Designing a nanobody against the transcriptional regulator VirS

Our target is VirS, an HTH-type transcriptional regulator from Acinetobacter, and this sequence may cover just one domain of it: MQQSQALLEKLPNSTQLDERLQQAILKGLQKNQYHIANIAKQLNMSTRQLQRHLQEQNTTYQQRMQELRLLLARQYLQDPHLSLKEIALLLCYSEQSAFQRAFKLWTGLTPQQWRKENT

Our starting binder is a nanobody of 118 residues: QVQLVESGGGLVRPGGSLRLSCAASGSISSFGAMGWYRQAPGKQRELVARIYAGGRINYADSVKGRFTISRDNAKNAVYLQMNSLKPEDTAVYYCNAESLLSPGEEYWGQGTQVTVSS

All the structures and outcomes we discuss come from computational prediction, and none has been measured. Residues are numbered sequentially along each chain, without an antibody numbering scheme.

The site has two main parts. One runs from target Asn58 along a helix bearing Gln62, Gln63, Gln66 and Leu70. The other is a helix end, Leu105 to Thr107, and the loop after it. The nanobody's CDR1 lies against the first part, while CDR2 hydrogen bonds to the backbone of target Trp106 in the second. Leu100, in CDR3, bridges the two. We compare each trial with the best design so far, which we call the reference.

Trial 1, G32I/Y52F, is predicted to be strongly deleterious. In the reference, binder Gly32 grazes target Leu105 and Trp106, and binder Tyr52 rests on target Thr107 and Gly108. One replacement adds a branched side chain where there was none, and the other removes a hydroxyl. The variant cannot be placed reliably on the target, so we have no new contacts to inspect.

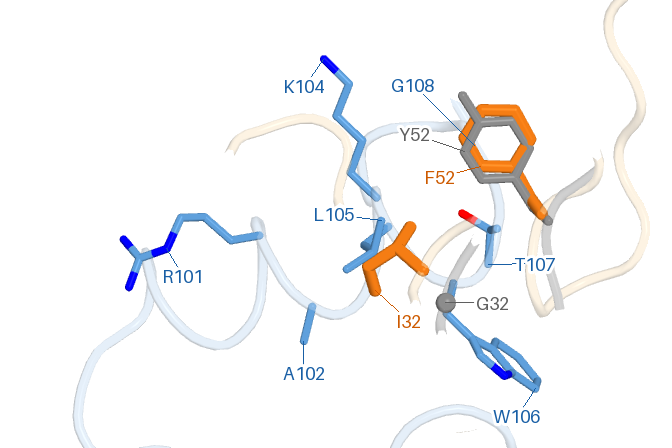
G32I/Y52F is laid onto the earlier pose near target Leu105 to Gly108, with old side chains gray, new ones orange and target residues blue. Only one of the repeated predictions is pictured each time, with dashes for its possible hydrogen bonds; the description keeps to bonds found in a majority of the models.

Trial 2 makes G32L/E98I, and the predicted effect is severely deleterious. Binder Glu98, in CDR3, normally lies against target Leu105. Two hydrophobic side chains might seem good company for that leucine, yet no dependable pose emerges. Shape may matter more here than hydrophobicity.

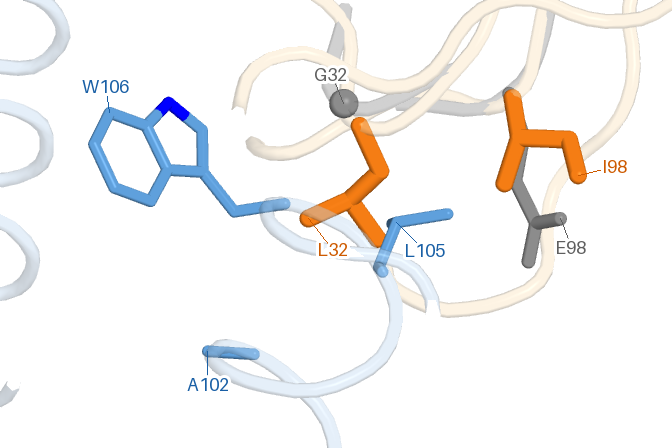
G32L/E98I is overlaid on the earlier pose beside target Ala102, Leu105 and Trp106.

In trial 3, G32P/Y52L is predicted to be highly deleterious. Proline restricts a backbone that glycine leaves flexible, and leucine removes the flat ring lying over target Thr107 and Gly108. Either could explain why the nanobody has no clear placement.

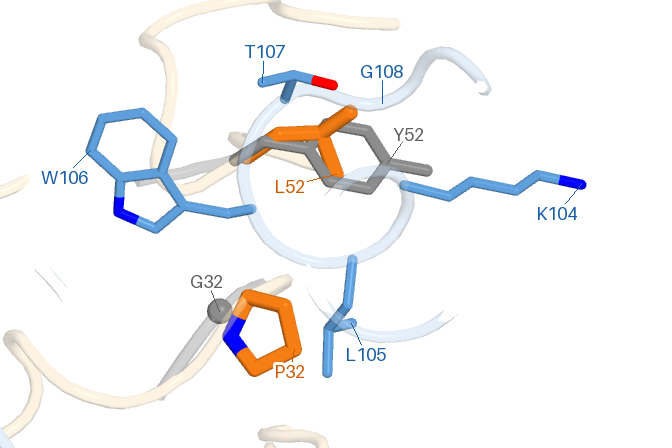
G32P/Y52L is set on the earlier pose, with target Lys104 to Gly108.

For trial 4, G32V/G54I, the prediction is strongly deleterious. Binder Gly54 makes a backbone-to-backbone hydrogen bond with target Trp106. Both glycines become residues that branch right next to the backbone, which could crowd this close approach, though the pose is too uncertain to tell.

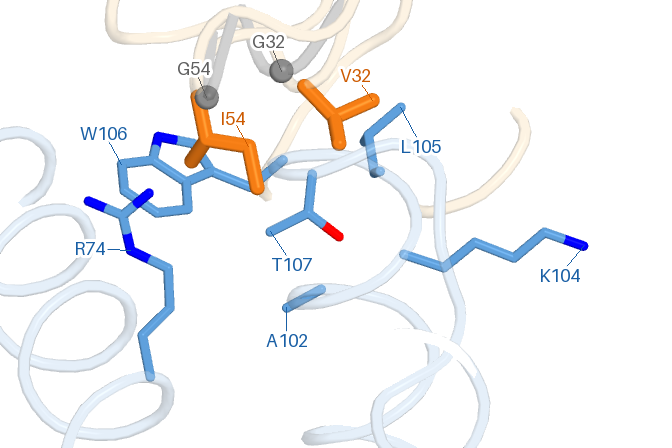
G32V/G54I appears on the earlier pose near target Arg74, Leu105, Trp106 and Thr107.

Trial 5 brings A33D/Y52L, predicted to be deleterious by a wide margin. Binder Ala33 only brushes target Leu105. Aspartate would put a charge beside that hydrophobic side chain, just as binder position 52 loses its ring. No reliable complex results, and the starting design remains the reference.

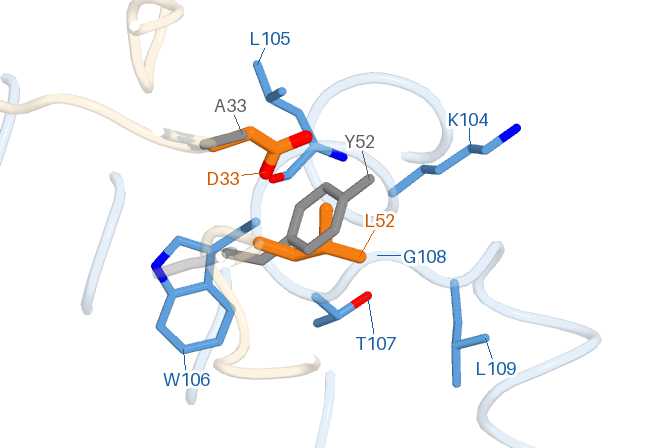
A33D/Y52L is superimposed on the earlier pose alongside target Lys104 to Leu109.

Trial 6, I28P/A33F, is predicted to be beneficial. Binder Phe33 now packs against target Leu105, which alanine hardly reached. Meanwhile, binder Pro28 gives up the contact isoleucine made with target Asn58. Covering the leucine with an aromatic ring is the likelier source of the gain, although the two replacements are not tested apart. Both enter the reference.

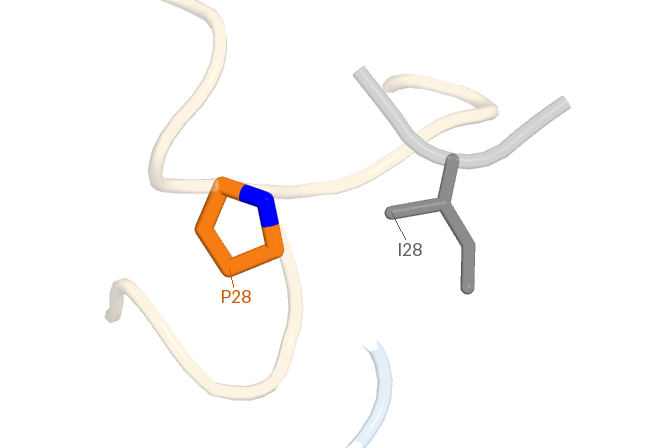
I28P is shown with the old binder laid onto the new pose and no target residue near enough to draw.

With G54L/E98R, trial 7 has a strongly deleterious predicted outcome. Leucine adds bulk where the binder's backbone meets target Trp106, and arginine reverses the charge of a residue touching target Leu105. Without a trustworthy pose, we cannot say how either is accommodated.

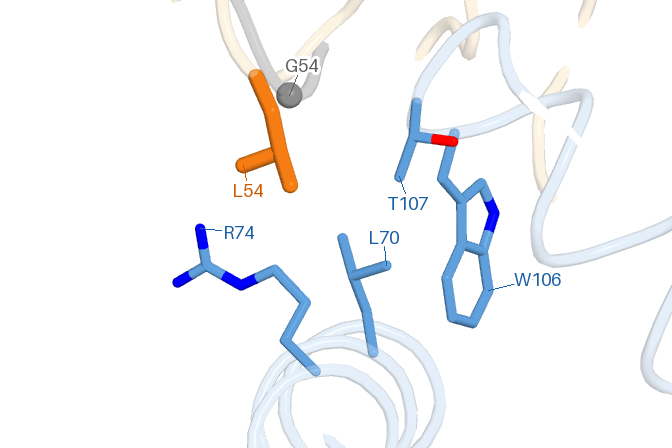
G54L is shown with target Leu70, Arg74, Trp106 and Thr107.

Trial 8 pairs Y52L/P103Q and is predicted to be very deleterious. In this reference, binder Tyr52 spans target Trp106 to Gly108, and binder Pro103 leans on target Arg101 and Leu105. The variant has no well-defined position. Losing the aromatic surface could be responsible, as could exchanging a rigid proline for a flexible, polar glutamine.

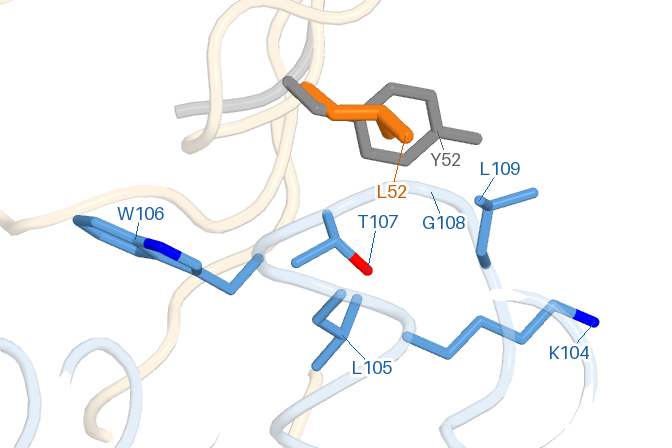
Y52L is placed on the earlier pose next to target Lys104 to Leu109.

In trial 9, the prediction for S30T/G32K is severely deleterious. Binder Ser30 sits against target Gln63, and threonine adds only a methyl group. Lysine is the more drastic replacement, bringing a long, charged chain near target Leu105 and Trp106. It is the natural suspect, but there is no reliable pose to check.

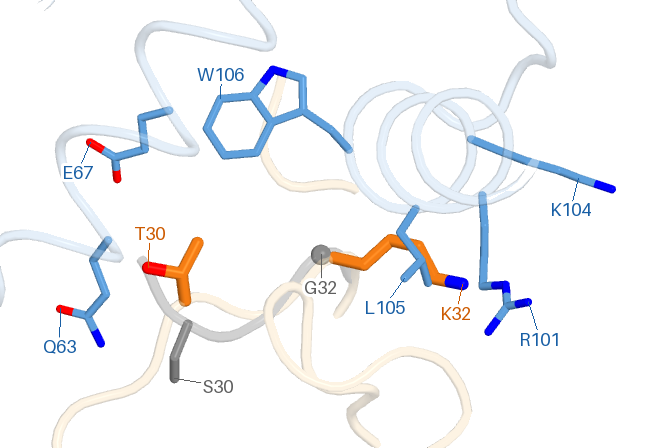
S30T/G32K is laid over the earlier pose near target Gln63, Glu67, Leu105 and Trp106.

Trial 10, F33L/L101F, is predicted to be strongly deleterious. The binder loses the ring that covers target Leu105 and gains one where its Leu101 fits against target Gln62 and Gln66. Both positions stay hydrophobic, yet the nanobody's placement becomes uncertain, suggesting that at least one is sensitive to shape.

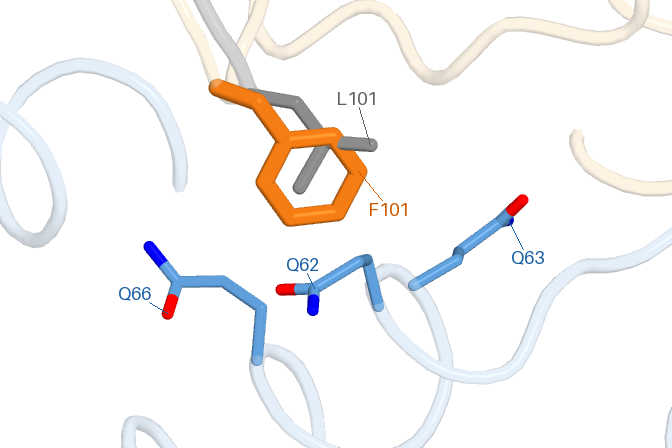
L101F is drawn beside target Gln62, Gln63 and Gln66.

Trial 11 makes S27N/G54A, and the predicted effect is beneficial. Binder position 27 has no steady contact before or after. Binder Ala54 keeps the backbone hydrogen bond to target Trp106 and adds packing against Trp106 and Thr107, so a single methyl group plausibly fills a small gap. Elsewhere, binder Leu101 now reaches target Gln63. We carry both replacements forward.

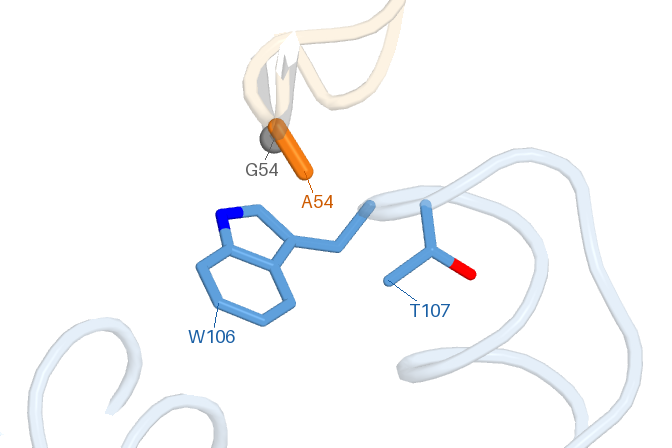
G54A is shown next to target Trp106 and Thr107.

For trial 12, N27Q/R56H, the prediction is deleterious. Binder position 27 still holds no lasting contact. Binder Arg56 lies along target Gly108 and Leu109 and forms a salt bridge with Glu117, whereas histidine merely skims target Thr107. Histidine is shorter and mostly uncharged, so lost reach and charge probably explain the decline.

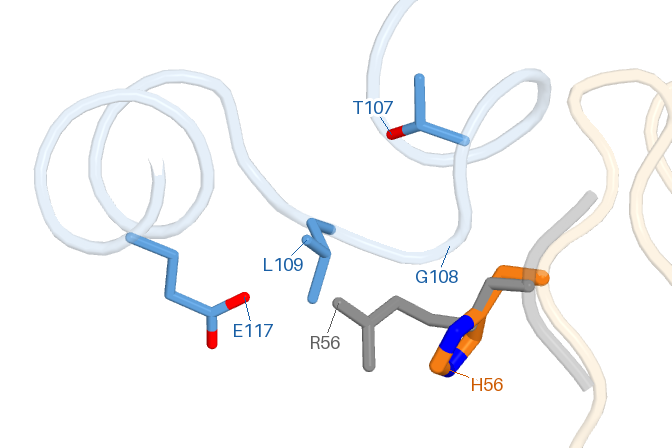
R56H appears with target Thr107, Gly108, Leu109 and Glu117.

Trial 13 brings S30D/G32D, predicted to be highly deleterious. One carboxylate replaces the serine touching target Gln63, with acidic Glu67 nearby, and the other would sit by target Leu105 and Trp106. Repulsion and the cost of burying a charge are both possible, but no credible pose distinguishes them.

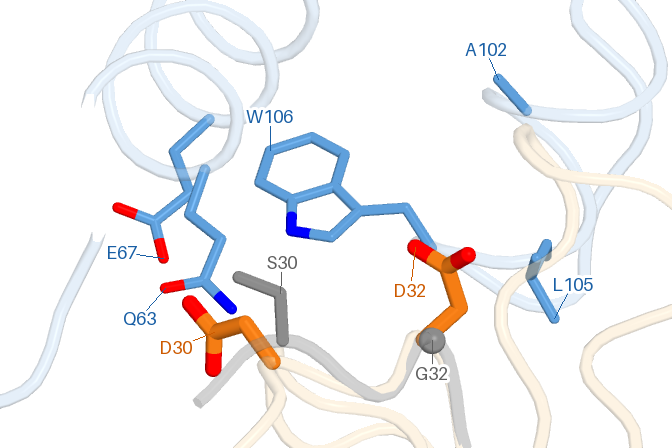
S30D/G32D is overlaid on the earlier pose with target Gln63, Glu67, Leu105 and Trp106.

In trial 14, Y52T/S99V is predicted to be strongly deleterious. Threonine is probably too small to cover target Trp106 to Gly108 as tyrosine does, and valine adds branching where binder Ser99 just grazes target Leu105. The variant finds no convincing position on VirS.

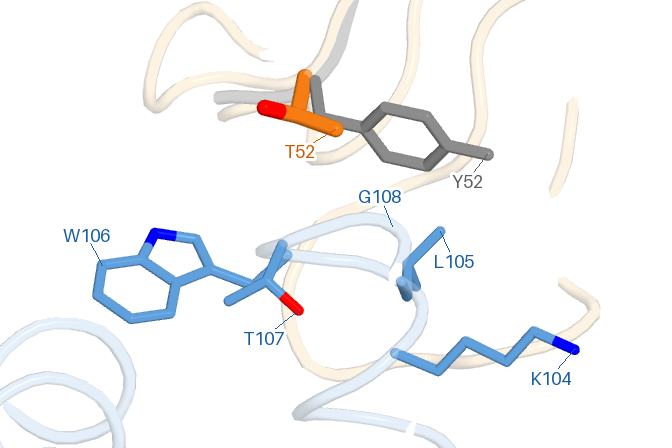
Y52T is set on the earlier pose beside target Lys104 to Gly108.

Trial 15, N27L/A54D, has a severely deleterious predicted effect. Binder Leu27, like the asparagine, has no steady partner. Binder Asp54 keeps the backbone bond to target Trp106 and the packing on Thr107, but stops packing against the tryptophan, which binder Ala53 now does. These modest shifts hardly explain so large a loss. One possibility is that the aspartate is partly cut off from water with no compensating charge.

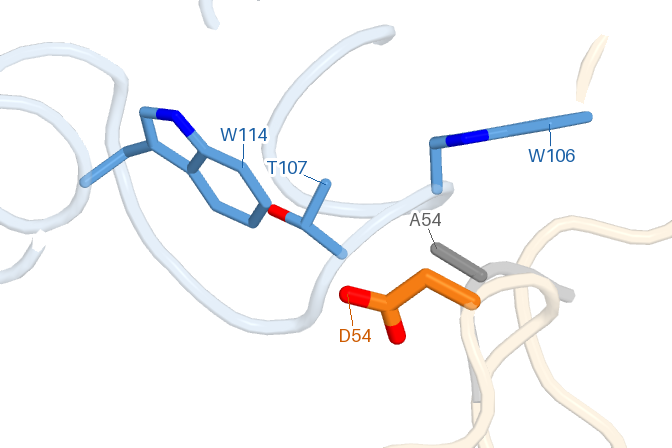
A54D is drawn with target Trp106, Thr107 and Trp114.

Trial 16 makes S29T/S99G and is predicted to be neutral. Binder position 29 brushes target Gln63 with either side chain, and binder position 99 stays in similarly faint contact with target Leu105. Little seems to be gained or lost at these margins, and we keep the reference.

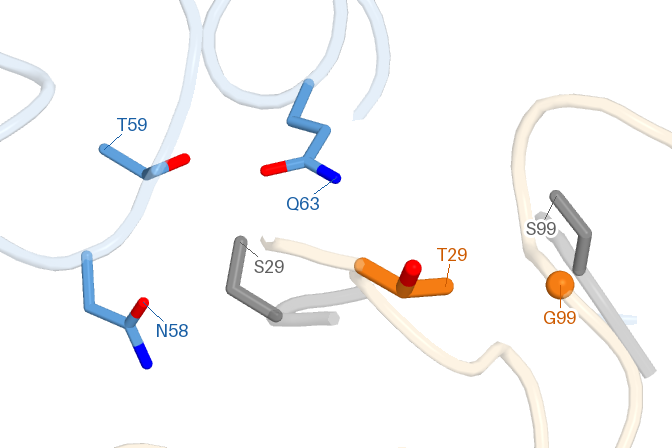
S29T/S99G is shown with target Asn58, Thr59 and Gln63.

In trial 17, the prediction for P28I/A53G is beneficial. Binder position 28 returns to isoleucine, losing a faint touch on target Gln63 and gaining no steady contact, which suggests that proline was not essential to the earlier gain. Binder Ala53 only grazes target Trp106 in the reference, whereas Gly53 makes a backbone hydrogen bond to it. Alanine made that bond in the starting design, so glycine may simply help the loop settle now that its neighbor carries a methyl group. In CDR1, Ser29 gains a hydrogen bond to target Glu67, and Asn27 now engages target Asn58. We cannot divide the credit, and both replacements join the reference.

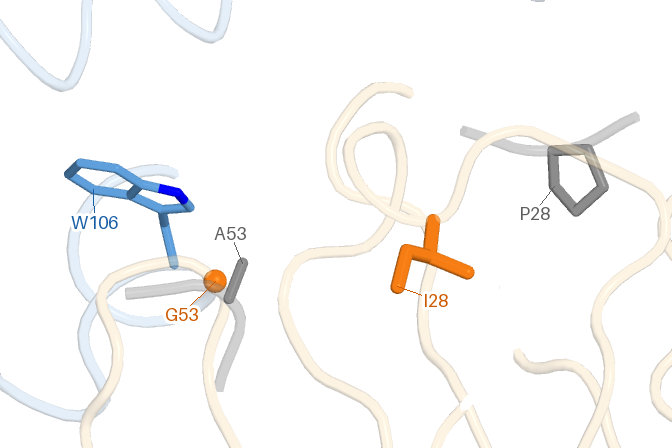
P28I/A53G is shown with target Trp106.

Trial 18, N27S/L101E, is predicted to be strongly deleterious. Binder Asn27 packs against target Asn58 and hydrogen bonds to its backbone, and serine does neither. Binder Leu101 lies across target Gln62, Gln63 and Gln66, while glutamate retains only Gln62. Glutamines have nonpolar stems beneath their polar tips, which may be why leucine suits them. The bond from binder Ser29 to target Glu67 also disappears. Binder Arg56 gains packing on target Gly108, and binder Asn73 a backbone hydrogen bond to target Gln63, but these evidently do not compensate.

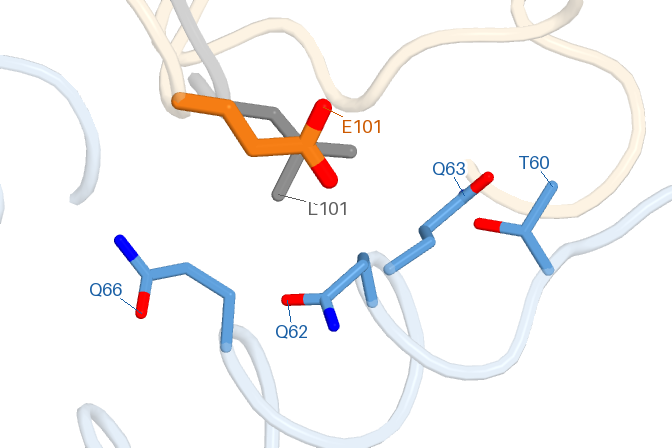
L101E appears beside target Thr60, Gln62, Gln63 and Gln66.

The best design overall is the one from trial 17: QVQLVESGGGLVRPGGSLRLSCAASGNISSFGFMGWYRQAPGKQRELVARIYGAGRINYADSVKGRFTISRDNAKNAVYLQMNSLKPEDTAVYYCNAESLLSPGEEYWGQGTQVTVSS

It differs from the start by S27N/A33F/A53G/G54A. Together these replacements are predicted to be strongly beneficial, although the modelled interface is only moderately certain.

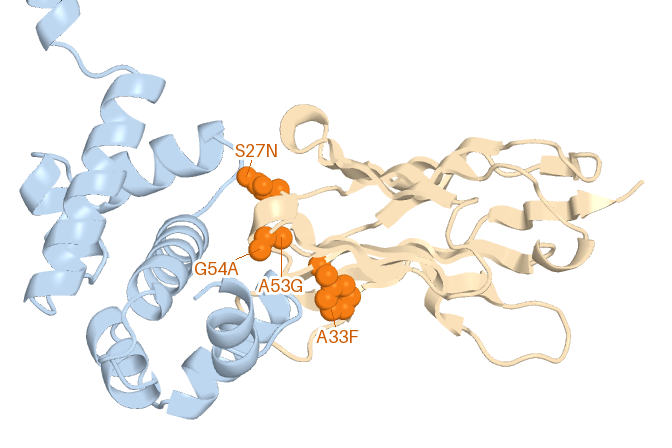
The whole final complex has the target in pale blue, the binder in pale orange and side chains that differ from the start as orange spheres.

So what does VirS want from a binder? The predictions favor a close fit around target Leu105 and Trp106. On the nanobody, that means aromatic Phe33 against the leucine, supported by Glu98 and Pro103, and small Gly53 and Ala54 bonding to the tryptophan's backbone. They favor binder Tyr52 across the helix end, and long, positive Arg56 reaching target Glu117. Along the glutamine-rich helix, they favor leucines at binder positions 100 and 101, with polar Asn27 and Ser29 supplying hydrogen bonds nearby.

The predictions argue against replacing binder Gly32 or Tyr52, putting bulk or negative charge at position 54, or shortening Arg56. Every variant that alters binder Glu98 or Leu101 also fares poorly. Because all replacements come in pairs, these are patterns rather than isolated effects. They point toward small residues where the backbones meet, well-fitted nonpolar surfaces around them, and no added charge without a partner.